# Designing a minibinder against ribosomal protein S9

Target, bacterial 30S ribosomal protein S9: MNTKYYYGLGRRKRSSVRAKYYDSETLEVTANGRDAKEYFTAYYYETLQTMFTNIGLKTGKITLFSNGGGLTGQSEAARLAIAKALLKKDETIKPTLKLFNYLTTDNRKVLPKRSGLKKARKARQWVKR

Starting binder, 82 residues: DDDIEEDFLEIADRTSDLIRKIDNLPEITPELRRLRRRARRLLRKARRLRKAGLSPRRAYRYIRELKKELREMVKEYERLRQ

Here is the predicted structure of the unmutated complex.
């Protein structure tokens, strides 16, 4: 059993997802012991696949432990959990994750508005991020 | 808050992983059995503390203590496996 992994927790509505990311040569995702495309179905797995495409993730074994709520909440919580695990592996992807709002569950931050403060706040010491 | 919850869950998951590594060995020495008991106690403590409704200051203090204990147990495991 490989104990080298990066850990992330994501929560959305009543859903809670724990993610373990292991280095691997291929991209594989399981949820609750099943293939993630089977567990989530194609419709909800698209939430994860879109993130993988947008951040250029091509490799890794991702093990998800999902609990509570429906598949919408679980897939969104899984996306957050994976993003947080990846950030622990490589902090340089943080600007990209923030650009797509993969580090937040607040849907108001996905809408067009003055979201540039997130980057300015991140760049200055008082944002502490 | 999410960070506190994540830390307790991570400690529990990593402690469970250590227990499983010991359980999967072809031979478990008395030293490894003692380590496994220590790990089982830490796992129960982490789970209880996560649900205890602790103030953030108390939670962070326990998280530091549990992380230290877990690191020491992992180092002991590695030493015993050499």
């Amino acid at each position: 059993m490989n104990t080298k992994y990066y850990y992330g927790l994501g929560r959305r509505k009543r859903s809670s997802v724990r993610a373990k990311y292991y280095d691997s040569e291929t991209l594989e995702v399981t949820a609750n012991g099943r293939d993630a495309k089977e567990y989530f179905t194609a419709y909800y797995y698209e939430t994860l696949q879109t993130m993988f495409t947008n951040i250029g993730l091509k490799t890794g074994k991702i093990t998800l432990f999902s609990n509570g709520g429906g598949l919408t909440g679980q897939s969104e919580a899984a996306r957050l959990a994976i993003a947080k695990a990846l950030l622990k592996k490589d902090e340089t992807i943080k600007p990209t994750l923030k650009l797509f709002n993969y580090l937040t569950t607040d849907n108001r931050k996905v809408l067009p508005k003055r979201s540039g403060l997130k980057k300015a706040r991140k760049a200055r010491q008082w944002v502490k991020r | 808050d999410d960070d506190i919850e994540e830390d307790f869950l991570e400690i529990a998951d990593r402690t469970s992983d250590l227990i499983r590594k010991i359980d999967n060995l072809p031979e478990i020495t008395p030293e490894l059995r003692r380590l496994r008991r220590r790990a089982r106690r830490l796992l129960r403590k982490a789970r209880r503390l996560r649900k205890a409704g602790l103030s953030p200051r108390r939670a962070y203090r326990y998280i530091r203590e549990l992380k230290k204990e877990l690191r020491e147990m992992v180092k002991e495991y590695e030493r015993l496996r050499q």

The site lay across the target's strand residues Y7, G8, L9, R11, R18 and K20, flanked by Y5 in a loop and K84 and K88 in a helix. The binder met this basic, tyrosine-bearing surface with its first helix. All structures and effects on binding described here came from computation, not experiment. Each mutant was compared with the current lead, initially the starting binder, and changes always refer to binder residues.

## Along the first helix

The first mutant was E5->D + D17->L. E5 had packed against target L9 and R11 and formed a salt bridge with R11, while D17 had hydrogen-bonded to target Y5 and paired with K20. Together the changes were predicted to disfavor binding strongly. No reliable pose emerged. Aspartate may have been too short to reach R11, and leucine could supply neither of D17's polar interactions.

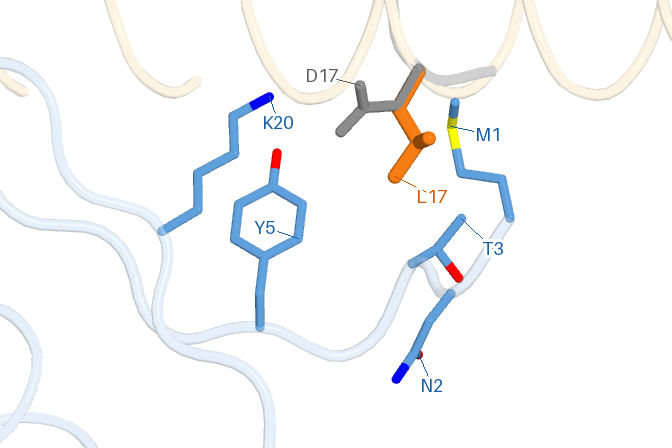
D17->L overlaid on the lead's pose near target M1, Y5 and K20, with the old side chain gray, the new one orange and target residues blue. Only one of the repeated predictions is pictured each time, with dashes for its possible hydrogen bonds; the text goes by what most predictions agree on, which may be fewer bonds.

In R14->Y + R20->E, the original R14 had lain against target Y5 and hydrogen-bonded to its backbone, whereas R20 had no lasting contact. This pair was expected to weaken the complex. The pose shifted, Y14 kept the packing without the hydrogen bond, and E20 made no steady contact. Losing that backbone anchor plausibly contributed.

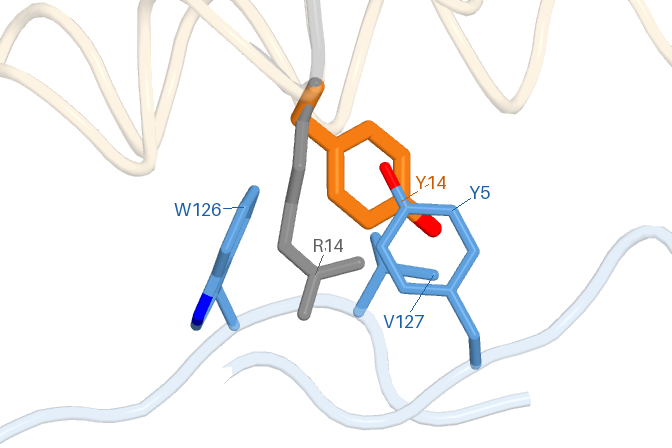
R14->Y with target Y5, W126 and V127, the old binder overlaid on the new pose.

R14->F + R20->W again replaced the arginine holding target Y5 and the unengaged one at 20. The computed outcome was a steep decline. The binder could not be placed with confidence, perhaps because phenylalanine has no side-chain donor for the target backbone, although the bulky tryptophan may also have interfered.

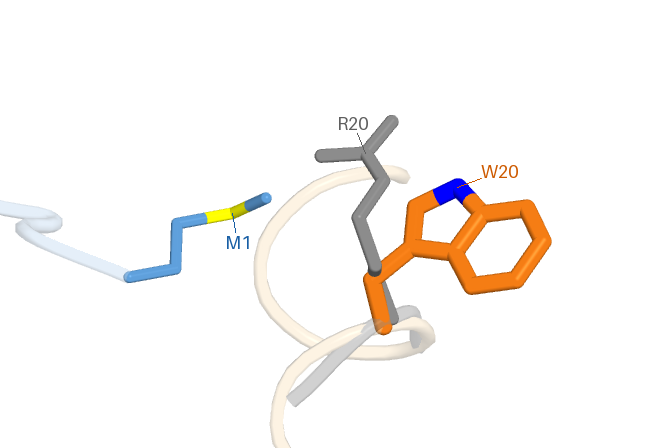
R20->W near target M1, overlaid on the lead's pose.

Next came L9->A + R14->Y. Binder L9 had packed against target L9 and R18, and R14 against Y5. Modelled binding was greatly diminished, with no dependable pose. Y14 had still allowed a pose when paired with E20, so shrinking position 9 may have removed important packing.

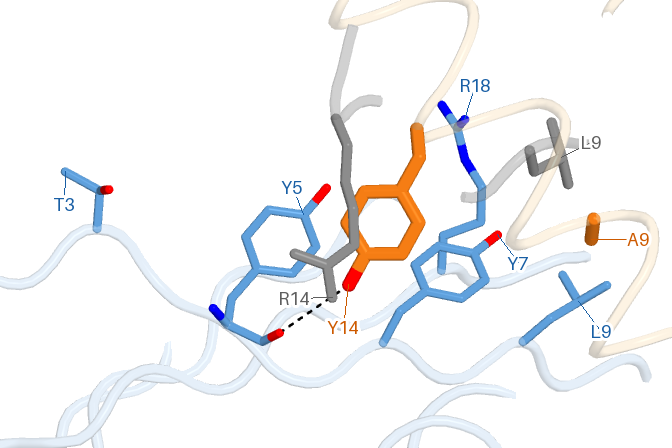
L9->A + R14->Y with target Y5, Y7, L9 and R18.

D13->T + K21->L altered a central residue and a peripheral one. D13 had hydrogen-bonded to target Y7, formed a salt bridge with R18 and packed against both and K20, while K21 only grazed M1 and T3. The mutant was predicted to disfavor binding. It docked differently, with T13 brushing target R79 and N101 and L21 resting on Y43, E46 and T47. Removing the central charge and adding an exposed hydrophobic group could both have encouraged the move.

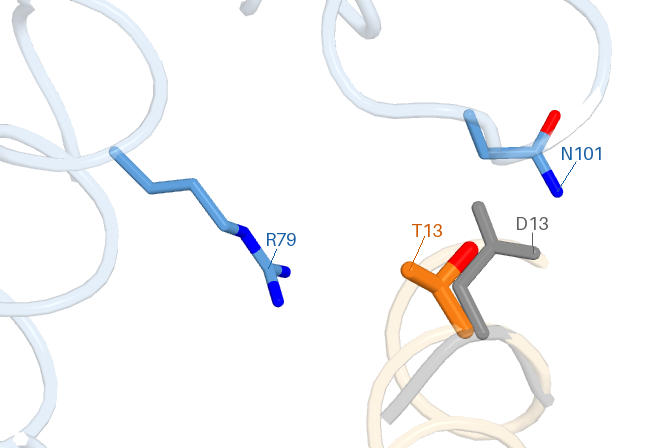
D13->T with target R79 and N101, the old binder overlaid on the new pose.

With R14->K + R20->A, the arginine on target Y5 became another cation and the free arginine was trimmed. A much weaker complex was expected, and no convincing pose was found. Positive charge at 14 was apparently not enough, though the alanine's share remained unknown.

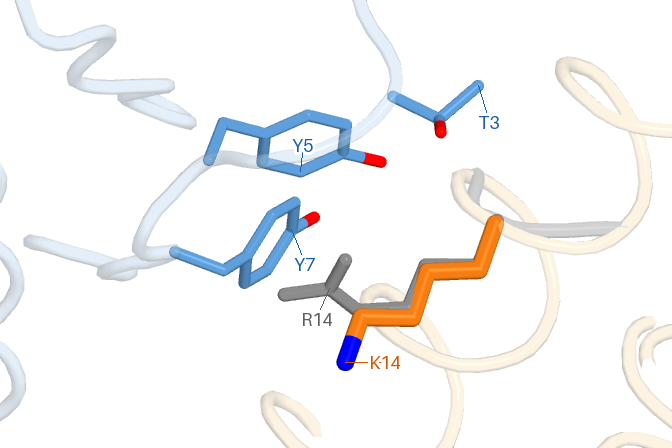
R14->K near target T3, Y5 and Y7, overlaid on the lead's pose.

## The flanking lysines and arginines

E10->L + R14->L replaced a glutamate that had packed on target Y7 and paired with K88, along with the arginine bonded to Y5's backbone. The prediction was a sharp drop in binding. The complex had no well-defined arrangement, probably because leucines could offer packing but neither the salt bridge nor the hydrogen bond.

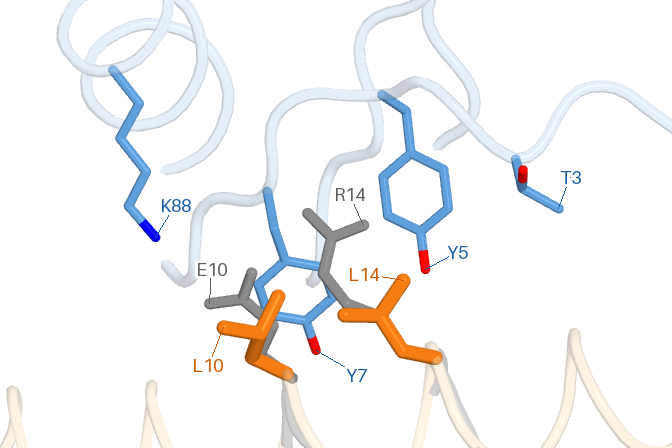
E10->L + R14->L near target Y5, Y7 and K88, overlaid on the lead's pose.

D2->S + E10->L removed the acids paired with target R11 and K88, respectively. Computed binding was severely reduced, again without a trustworthy pose. R14 was intact this time, which suggested that the acids mattered in their own right, though their effects could not be separated.

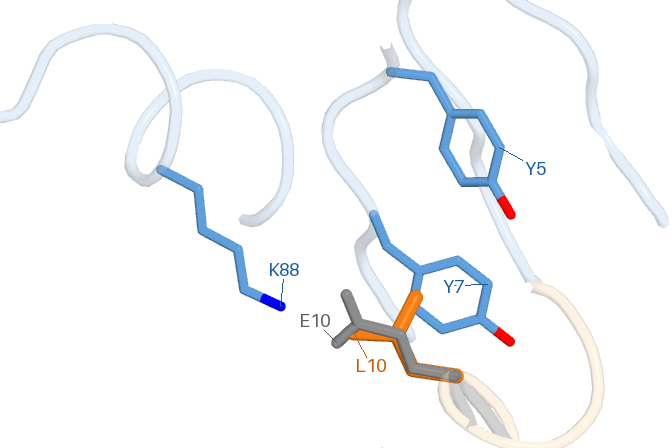
E10->L near target Y5, Y7 and K88, overlaid on the lead's pose.

E5->Y + D13->E changed the partner of target L9 and R11 and the aspartate nestled among Y7, R18 and K20. The pair was predicted to work heavily against binding. No pose was credible. Tyrosine gave up the charge facing R11, and glutamate may have been too long for D13's snug position.

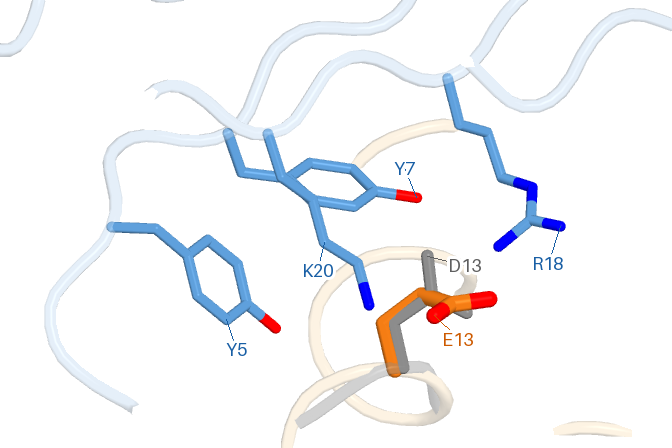
D13->E near target Y7, R18 and K20, overlaid on the lead's pose.

## The supporting helices and the target's N-terminus

L35->V + L70->Y changed residues in the binder's second and third helices, neither of which had steadily touched the target. The complex was expected to strengthen, and this mutant became the current lead. Neither new residue engaged the target, and binder R20 now sat near the like-charged target K20. These contacts did not explain the gain, although subtle repacking of the helices was possible.

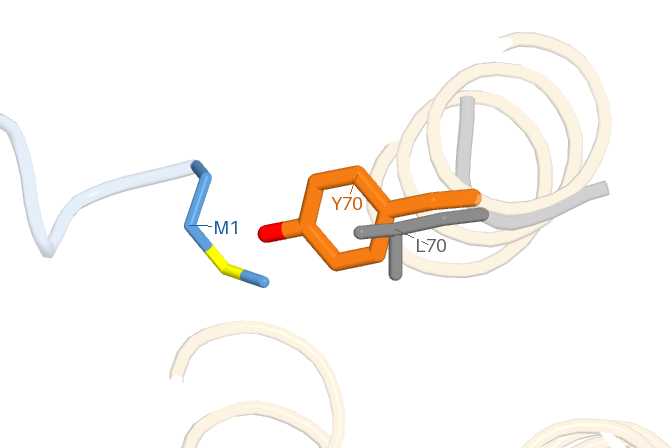
L70->Y shown with target M1.

K21->N was made on that background, where K21 had packed against target M1. The computed outcome was an improvement, and the change was carried forward. N21 kept the packing and added a hydrogen bond to M1's backbone, while binder R20 no longer crowded target K20. As a lone change, it could take the credit: a short, neutral amide seemed to suit the exposed backbone better than a long cation.

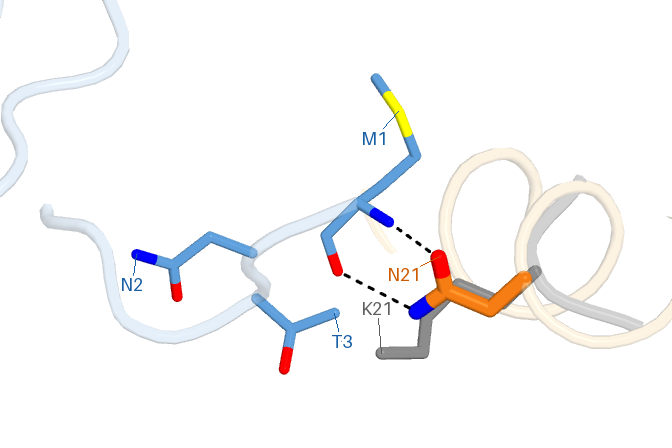
K21->N with target M1, N2 and T3.

## The Y5 loop and the R11 end

R14->E + R20->M followed. In the current lead, R14 packed on target Y5 and hydrogen-bonded to the backbones of both T3 and Y5, and R20 lay against M1. Predicted binding was greatly diminished, and the pose became uncertain. A carboxylate cannot donate hydrogen bonds to backbone carbonyls, so extra acidity was probably misplaced here, even against a basic target.

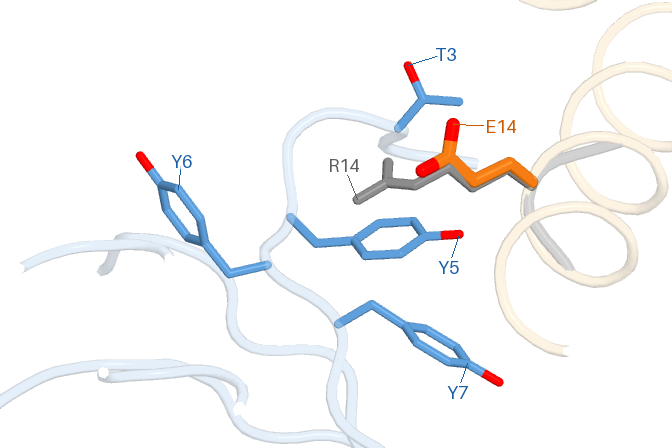
R14->E near target T3, Y5 and Y7, overlaid on the lead's pose.

D2->Y + R14->V replaced the aspartate paired with target R11 and the arginine gripping T3 and Y5. It was predicted to disfavor binding markedly. No reliable placement resulted, consistent with giving up polar anchors at widely separated points on the helix.

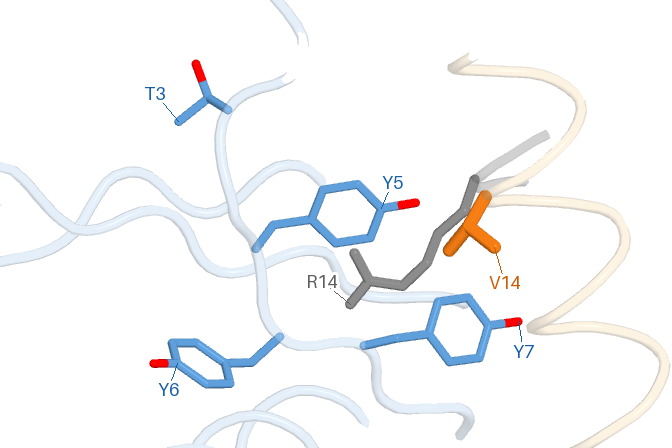
R14->V with target T3, Y5, Y6 and Y7.

In D2->F + E6->R, the partner of target R11 was changed along with E6, which had packed along target Y7, G8 and L9, hydrogen-bonded to L9's backbone and bridged K84 and K88. The complex was expected to be far weaker. Its geometry was left unresolved. An arginine facing those lysines would likely be repelled, and phenylalanine could not replace D2's salt bridge.

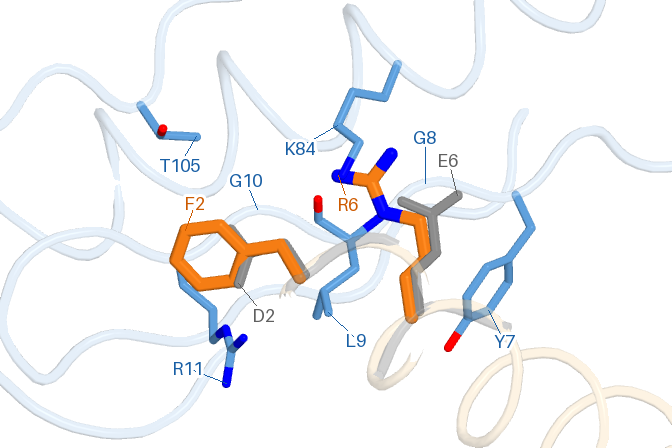
D2->F + E6->R near target L9, R11 and K84, overlaid on the lead's pose.

D2->E + R14->K preserved the charges of the residues that had held target R11 and the T3 and Y5 backbone. The modelled result was a decline in binding. E2 paired with target K84 instead of R11, and K14 kept hydrogen bonding and packing with Y5 but lost T3. Binder L9 traded target R18 for Y7, E5 slipped off target L9, and E6 lost its hydrogen bond there. Side-chain length and shape seemed to matter along with charge.

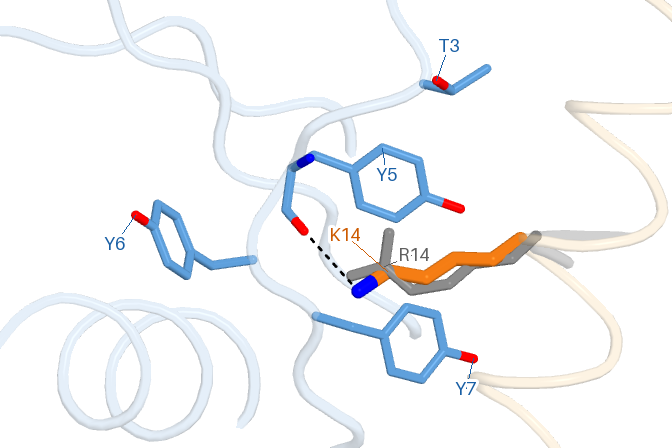
R14->K with target T3, Y5, Y6 and Y7.

## The strand surface and M1

L9->H + R20->Q changed the leucine packed on target L9 and R18 and the arginine resting on M1. Predicted binding was enhanced, and the mutant became the current lead. H9 retained the leucine's contacts, added packing on target Y7 and hydrogen-bonded to Y7 through its own backbone. Q20 stayed against M1. The polar ring may have fitted this mixed surface better, and glutamine removed a positive charge near target K20, but neither change was tested alone.

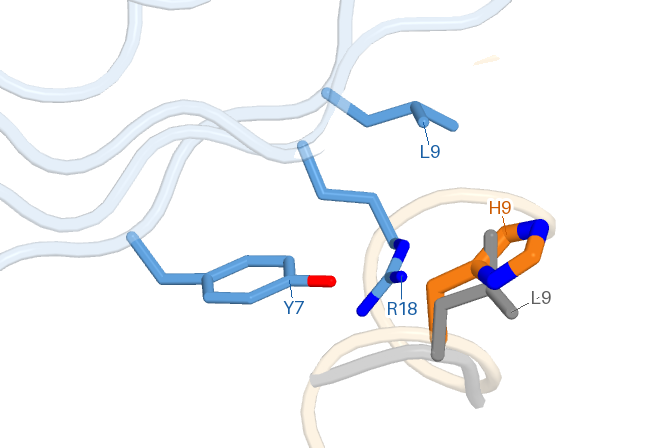
L9->H with target Y7, L9 and R18.

## What this target wants

The best design carried L9->H + R20->Q + K21->N + L35->V + L70->Y. It had a confidently modelled interface and was predicted to bind far better than the starting binder.

Final binder: DDDIEEDFHEIADRTSDLIQNIDNLPEITPELRRVRRRARRLLRKARRLRKAGLSPRRAYRYIRELKKEYREMVKEYERLRQ

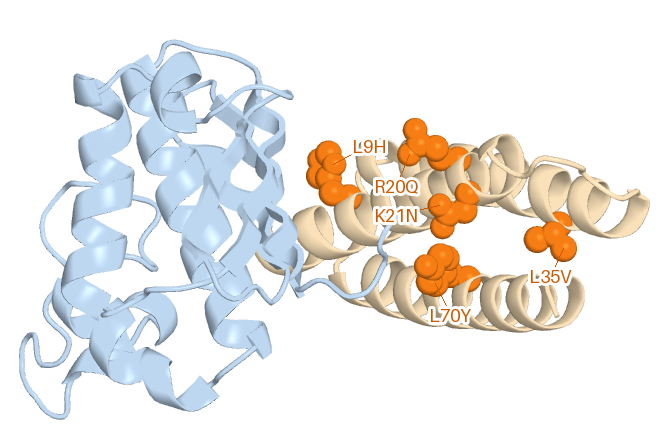
The whole final complex, with the target pale blue, the binder pale orange and the side chains that differ from the start as orange spheres.

The predictions favor a first helix whose acids line up with the target's basic residues: binder D2 and E5 with R11, E6 with K84 and K88, E10 with K88, D13 with R18, and D17 with K20. They also favor arginine at 14, where it can hydrogen-bond to the backbone of target T3 and Y5. Every mutant that altered one of these positions fared worse, although each carried a second change.

Around that framework, the predictions favor a side chain at 9 large enough to pack on target Y7, L9 and R18, as histidine did, and neutral amides at 20 and 21 beside target M1. V35 and Y70 helped as a pair, for reasons the interface did not reveal. The changes to avoid are neutralizing or reversing the acids, exchanging aspartate and glutamate as though length were irrelevant, replacing R14, even with lysine, and probably shrinking position 9.